A nanobody against the helical face of YoeB

A methionine, flanked in sequence by an arginine and a lysine, sits in a helix of the mRNA interferase YoeB from the Parcubacteria group. The surface around it, a mixture of oily and charged side chains, was the target for a nanobody. All structures and changes in binding described here were computed, and none was measured.

Target sequence: MRIFFTSRFERSFKGLVSQLQQLARMKIDLFRESPFHPTLHTHKLSNSELWAFSVDNKNRVIFRFQKDGEALLINIGDHSIYRKIA

Starting nanobody: EVQLVESGGGLVQPGGSLRLSCAASGVTSSTNIMGWFRQAPGKGREFVATHDTTSDGGRTNYADSVKGRFTISRDNAGNSVYLQMNSLRAEDTAVYYCLFVGGSRGLSSRGSSYWGQGTQVTVSS

In silico complex, binder last:
Amino acid sequence: MRIFFTSRFERSFKGLVSQLQQLARMKIDLFRESPFHPTLHTHKLSNSELWAFSVDNKNRVIFRFQKDGEALLINIGDHSIYRKIA
Amino acid sequence: EVQLVESGGGLVQPGGSLRLSCAASGVTSSTNIMGWFRQAPGKGREFVATHDTTSDGGRTNYADSVKGRFTISRDNAGNSVYLQMNSLRAEDTAVYYCLFVGGSRGLSSRGSSYWGQGTQVTVSS
Repeated sequence: MRIFFTSRFERSFKGLVSQLQQLARMKIDLFRESPFHPTLHTHKLSNSELWAFSVDNKNRVIFRFQKDGEALLINIGDHSIYRKIA
Repeated sequence: EVQLVESGGGLVQPGGSLRLSCAASGVTSSTNIMGWFRQAPGKGREFVATHDTTSDGGRTNYADSVKGRFTISRDNAGNSVYLQMNSLRAEDTAVYYCLFVGGSRGLSSRGSSYWGQGTQVTVSS
């Protein structure tokens, strides 16, 4: 699956500590190959076209599916990023 | 570049066992996920099992269809991963592929995942 990043995702990603950046890259690489792998806990957000998957217990990636074989990663961070969508 | 070499496939009767091996070379990251996917004729590639080194003592995940029958394990020093497959069924017939995910590159559309060449497993009487 091809993955694209918004400018917001990139800014949020740069703000993460180095260890979390490495974990996020690994989880994004797994998502690319197996978007519904159990460790990702991928799910659709209520009343939204947006989806989320887990980086760790506290941190999520918010994304949307686009055309077949593509996903756009919109934001990354703790649960506060859900409030920033709305 | 990471290179993956799979082995251990073959022909086995239903109820039999096989052990697959995948040796990774060129690994530069101690933080990685290795595992197994499979592809049956006419189907897409499906997740089987993964071993994640990002947790204390490692973390394993299994597809529901193989839980209780398959066990993934990892050799510490060699960056090798193994899949012990017990109680094999005809539905387990597929090409099994090793996956390596290290997350060592920056953000890109391609990422840093690597696949092995595949090893055939055939379960037939």

Numbering runs sequentially along each chain, without an antibody scheme. In the starting model, the nanobody's CDR3 loop lay along the target's R25, M26, D29, R32 and E33 and reached its phenylalanines F5, F9 and F13. CDR1 and CDR2 also met target M26, while CDR2 and the framework covered target H37. Every swap was made in the nanobody, and each mutant was compared with the reference, the best design up to that point.

1. The D52Y, G111D mutant was predicted to reduce affinity greatly. D52 in CDR2 had only grazed target K27, and G111 in CDR3 target D29 and R32. No reliable complex could be modelled. An aspartate near the target's D29 might be repelled, but the bulky tyrosine could equally have been responsible.

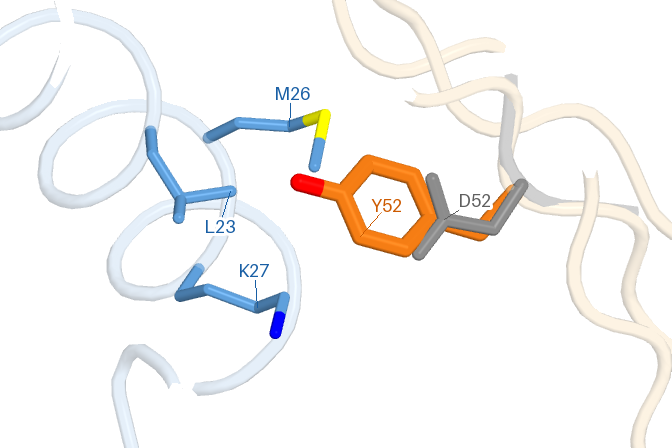
D52Y overlaid on the reference pose near target L23, M26 and K27, with the old side chain gray, the new one orange and target residues blue. These views use one predicted model apiece and draw its polar contacts as dashes; the discussion ignores those that don't recur across predictions.

2. For S113N, the computed verdict was a large loss. This CDR3 serine had rested against target E33 and hydrogen-bonded to it, whereas the mutant had no dependable pose. Asparagine can also donate hydrogen bonds, so the old contacts offered no clear explanation.

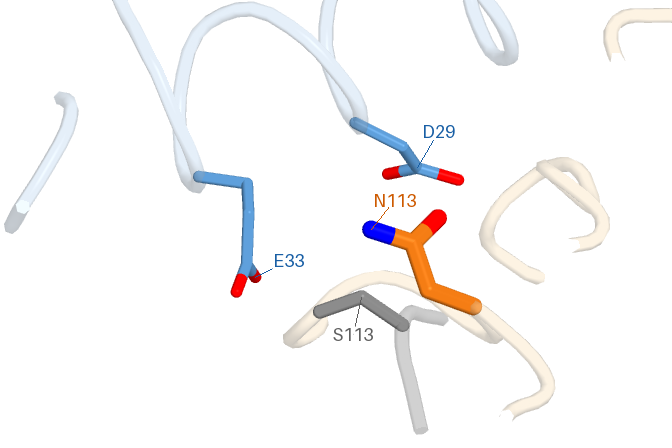
S113N beside target D29 and E33.

3. Bearing R105F and S112V in CDR3, the nanobody was expected to bind far less strongly. R105 had bonded to target R25 through its backbone, and S112 to target D29 through both backbone and side chain. The mutant could not be placed with confidence. Valine lacks the hydroxyl that suited the carboxylate, although its effect was not separated from the phenylalanine's.

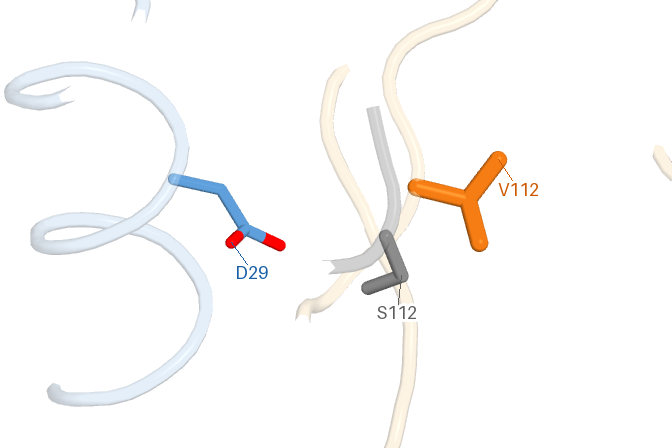
S112V beside target D29.

4. Together, L107S and S113K sharply lowered predicted affinity. L107 in CDR3 had nestled against target F5, F9 and F13, and S113 had bonded to target E33. No credible pose emerged. A small polar serine would cover aromatic rings poorly, and any attraction between the lysine and E33 did not rescue the pair.

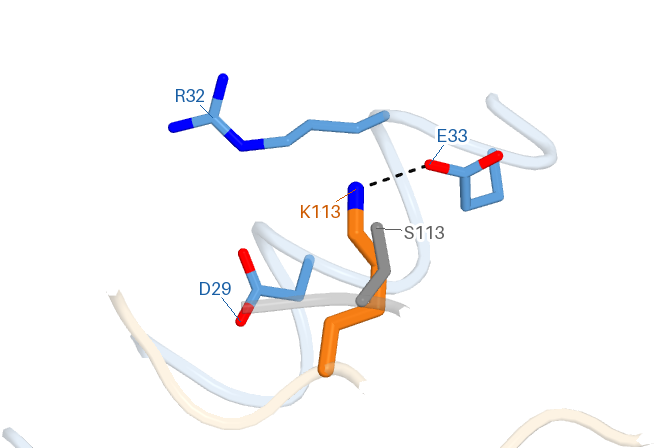
S113K among target D29, R32 and E33.

5. L99K was judged a heavy loss in predicted binding. The leucine, at the base of CDR3, had leaned on target E33. Lysine might seem a natural partner for glutamate, yet the mutant had no trustworthy pose. Possibly the position was too enclosed to accommodate a charge.

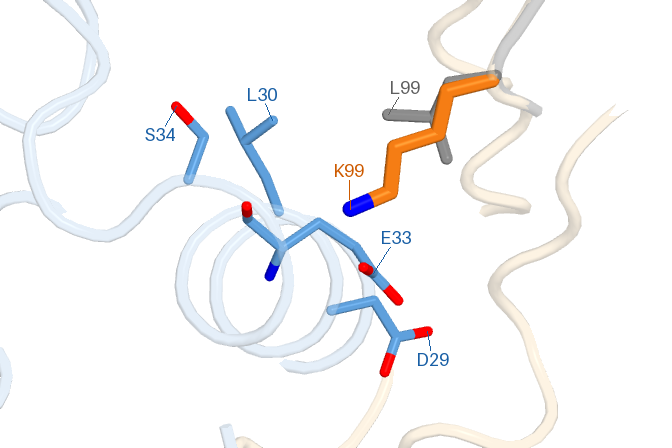
L99K overlaid on the reference pose near target D29, L30, E33 and S34.

6. With L107P and S113D, the nanobody was modelled as binding much more weakly. No convincing complex remained to show the fate of their contacts with the target's phenylalanines and E33. Proline shortens the hydrophobic reach, and aspartate would set one negative charge beside another, so either swap could have contributed.

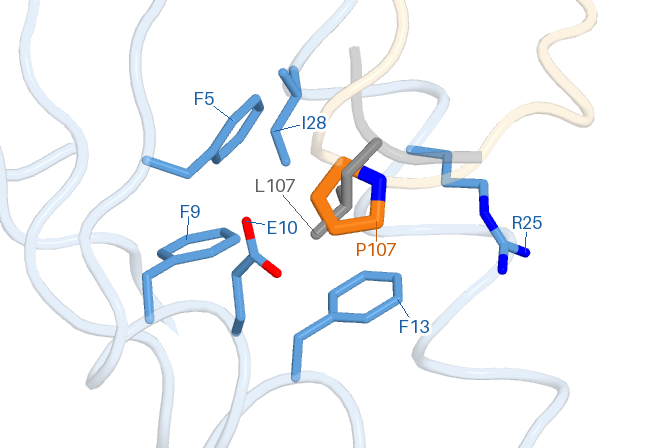
L107P near target F5, F9, F13 and R25.

7. The CDR3 pair G111P and S112G caused a large fall in computed affinity. G111 had lain at the fringe of target D29 and R32, while S112 had bonded to D29. The mutant's placement was uncertain. Stiffening one position and loosening the next may have reshaped the loop, besides removing the serine hydroxyl.

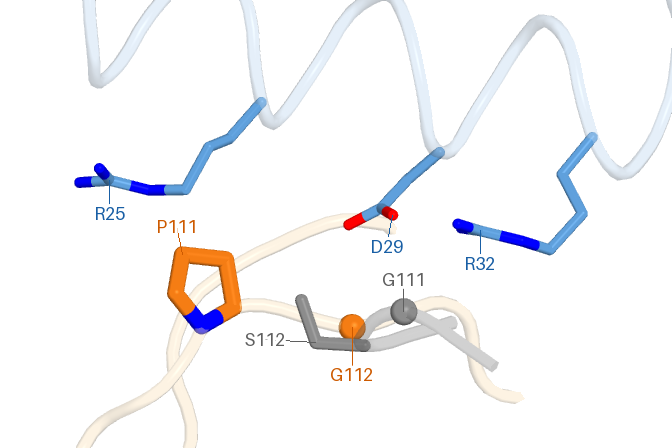
G111P and S112G overlaid on the reference pose near target R25, D29 and R32.

8. For G106A, the prediction was a gain. Glycine and alanine alike only brushed target R25, and framework W115 lost its hydrogen bond to target E33, so the contacts did not explain the result. The methyl group may have restricted CDR3 to a useful shape. This mutant became the reference.

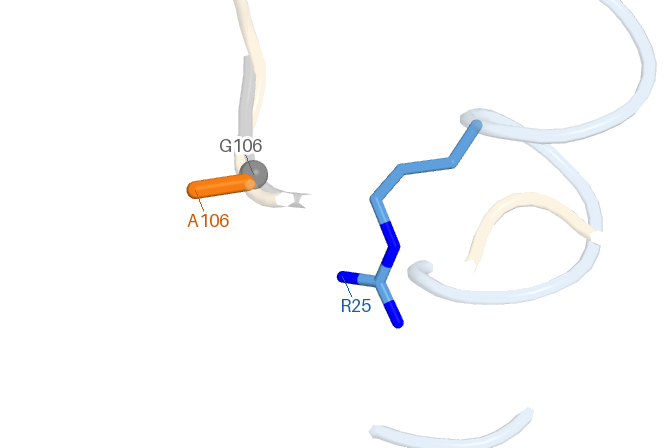
G106A beside target R25.

9. Carrying T50I, the nanobody was predicted to bind far less well. The CDR2 threonine had both touched target H37 and hydrogen-bonded to it, and the mutant yielded no reliable pose. Isoleucine keeps the branched shape but is larger and has no hydroxyl, which suggested that the histidine favored a small polar partner.

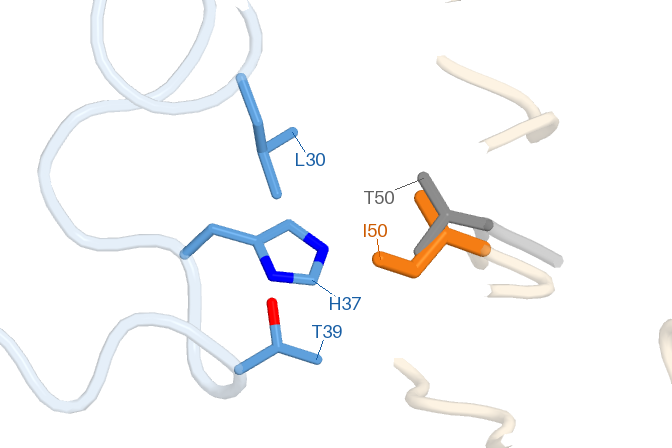
T50I near target L30, H37 and T39.

10. The CDR3 swaps V101I and S109P enhanced predicted affinity. In the reference, V101 had packed against target D29 alone, whereas isoleucine reached M26 and L30 as well, a good match for an extra methyl group. P109 kept the serine's backbone bond to target R32 and may have steadied the loop. Framework F37 and N61 gained contacts with target E33 and P38, respectively. Both swaps were carried forward, their separate contributions unknown.

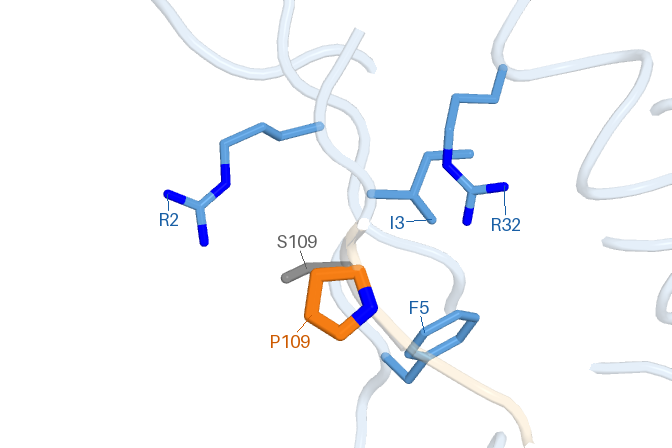
S109P near target R2, I3, F5 and R32.

11. For T31I with S113N, the computed verdict was a gain. In CDR1, I31 touched target M26 less than threonine had. N113 kept the bond to target E33, and also lay against target D29 and bonded to its backbone. Nanobody S104 gained bonds to D29, and P109 met target R2. S113N alone had fared badly in the starting design, so its effect apparently depended on T31I or the swaps adopted since. This mutant became the reference.

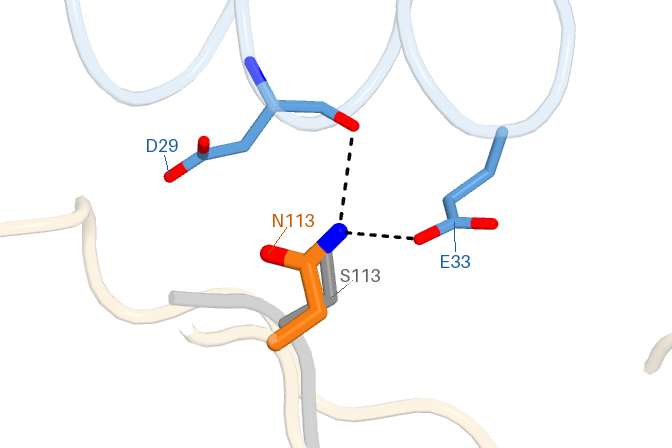
S113N beside target D29 and E33.

12. Bearing I101Y and P109S, the nanobody was expected to bind much less tightly. I101 had fitted against target M26, D29 and L30. P109 had touched target R2 and F4, with backbone bonds to I3 and R32. The mutant had no dependable pose. Earlier references had tolerated serine at 109, which pointed to crowding by tyrosine without proving it.

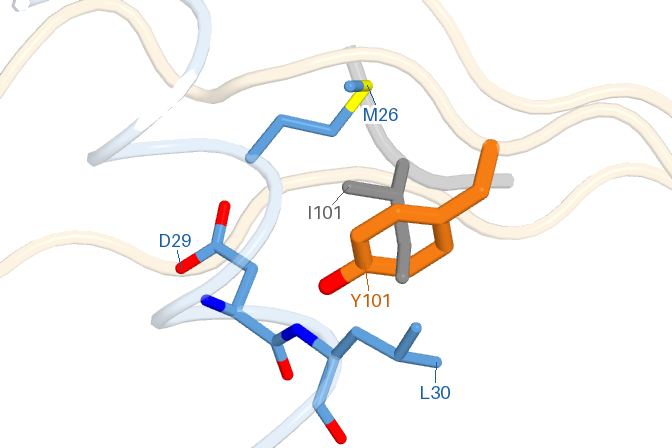
I101Y near target M26, D29 and L30.

13. The CDR3 pair S108G and P109F reduced predicted affinity. Both positions kept their backbone bonds to target R32, and F109 retained the contacts with target R2 and I3 but not F4. Nanobody R110 lost its bond to R32, and N113 its packing against target D29. Both swaps allow more backbone freedom, which may have loosened the loop.

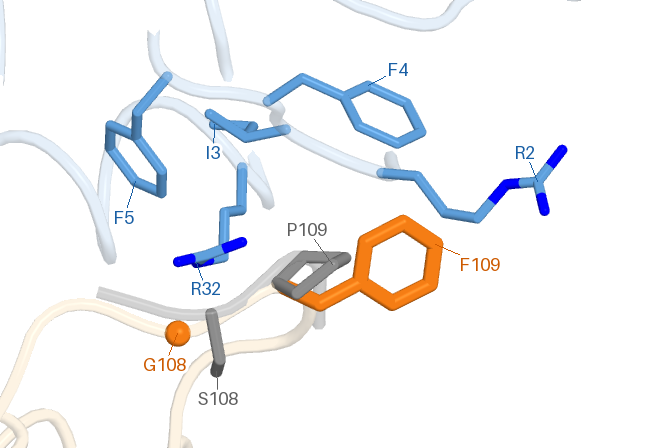
S108G and P109F near target R2, I3, F4, F5 and R32.

14. I101V with L107V was judged a large loss in modelled binding. V101 touched only target M26, and V107 fell away from the phenylalanines, merely skimming target F13 and R25. The pose shifted, bringing nanobody P109 onto target F5 and F9, while the bonds from G102 to target Q22 and from S104 to target D29 disappeared. The shorter side chains seemed unable to fill the original spaces.

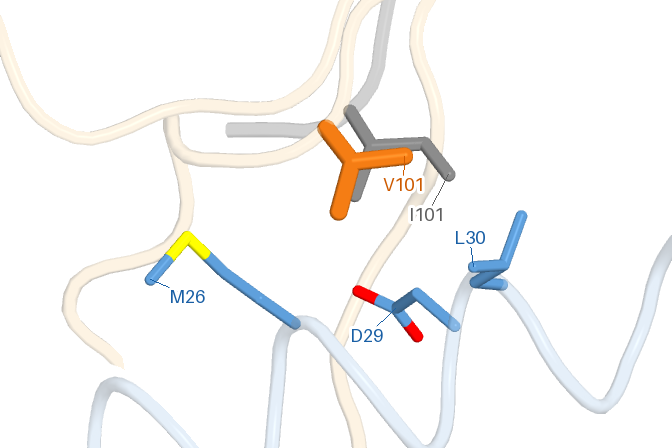
I101V near target M26, D29 and L30.

15. With S104L and L107G, the nanobody was computed to bind far more weakly. L104 rested on target Q22 instead of bonding to D29, and G107 made only glancing contacts in place of the aromatic packing. Nanobody R110 reached target F5 and formed a salt bridge with E10, but I33, G102 and S108 lost contacts with target L30, Q22 and R32, respectively. The new charge pair apparently could not make up for these losses.

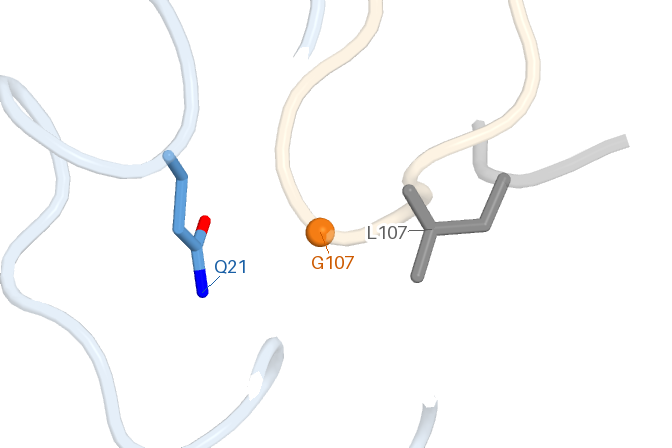
L107G near target Q21, with the old nanobody overlaid on the new pose.

16. The N32R, G102S mutant markedly lowered predicted affinity. N32 in CDR1 had scarcely reached target M26, while G102 in CDR3 had bonded through its backbone to target Q22. No credible complex was obtained. Arginine might be repelled by the target's nearby K27, or the loop might have needed glycine's flexibility.

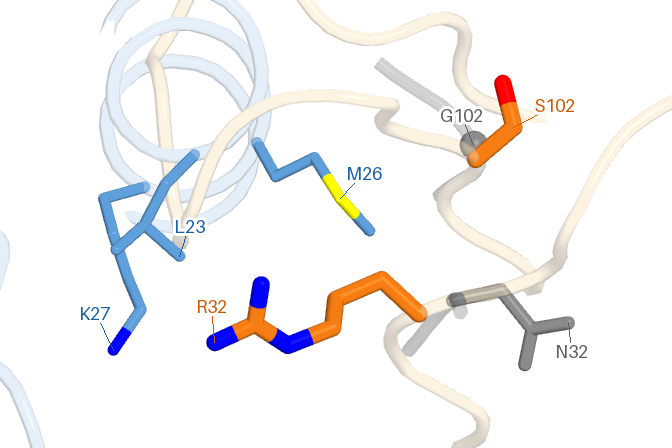
N32R and G102S overlaid on the reference pose near target L23, M26 and K27.

17. For L107R with N113D, the prediction was a large loss. R107 left the phenylalanines and only brushed target R25. D113 exchanged the asparagine's hydrogen bonds for a salt bridge with target R32, close to the like charge of E33. Nanobody D52 paired with target K27, but I33, G102 and S104 lost contacts. Added salt bridges again seemed a poor trade for packing and hydrogen bonds.

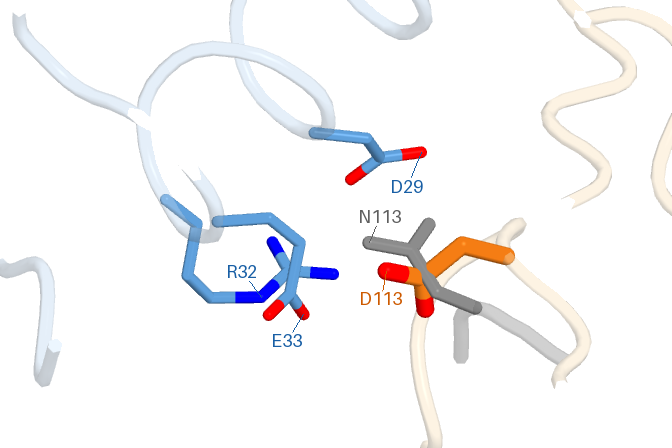
N113D among target D29, R32 and E33.

The best design was mutant 11, which carried T31I, V101I, G106A, S109P and S113N. Its interface was modelled with confidence, and its predicted binding was far better than that of the starting nanobody.

Final nanobody: EVQLVESGGGLVQPGGSLRLSCAASGVTSSINIMGWFRQAPGKGREFVATHDTTSDGGRTNYADSVKGRFTISRDNAGNSVYLQMNSLRAEDTAVYYCLFIGGSRALSPRGSNYWGQGTQVTVSS

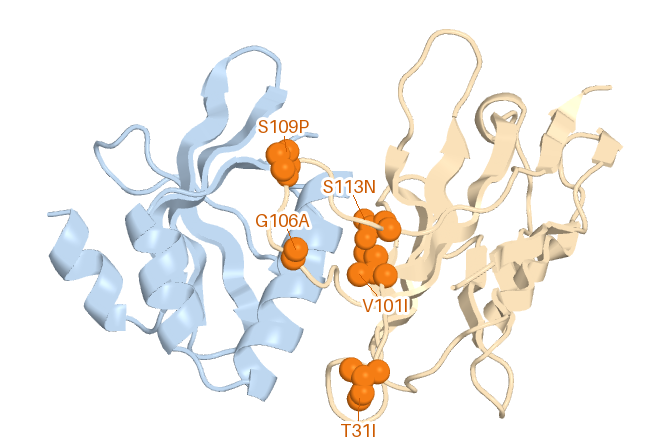
The final complex, with the target pale blue, the nanobody pale orange and the side chains that differ from the start as orange spheres.

The predictions favored two well-fitted aliphatic contacts: leucine at nanobody position 107 against target F5, F9 and F13, and isoleucine at 101 across target M26, D29 and L30. Every mutant that replaced L107 did much worse, although each carried a second swap. Around these contacts, neutral hydrogen-bonding side chains were preferred, with T50 facing target H37, S104 facing target D29, and N113, in the final background, spanning target D29 and E33. Framework F37, F47 and W115 covered the target's E33, S34, H37 and P38.

The predictions also favored a CDR3 with alanine at 106 and proline at 109, its backbone bonded to target I3, Q22 and R32. They argued against lysine at 99 and isoleucine at 50 and, less directly, against an aromatic ring at 101, removing the serine at 112, or giving up packing for new salt bridges.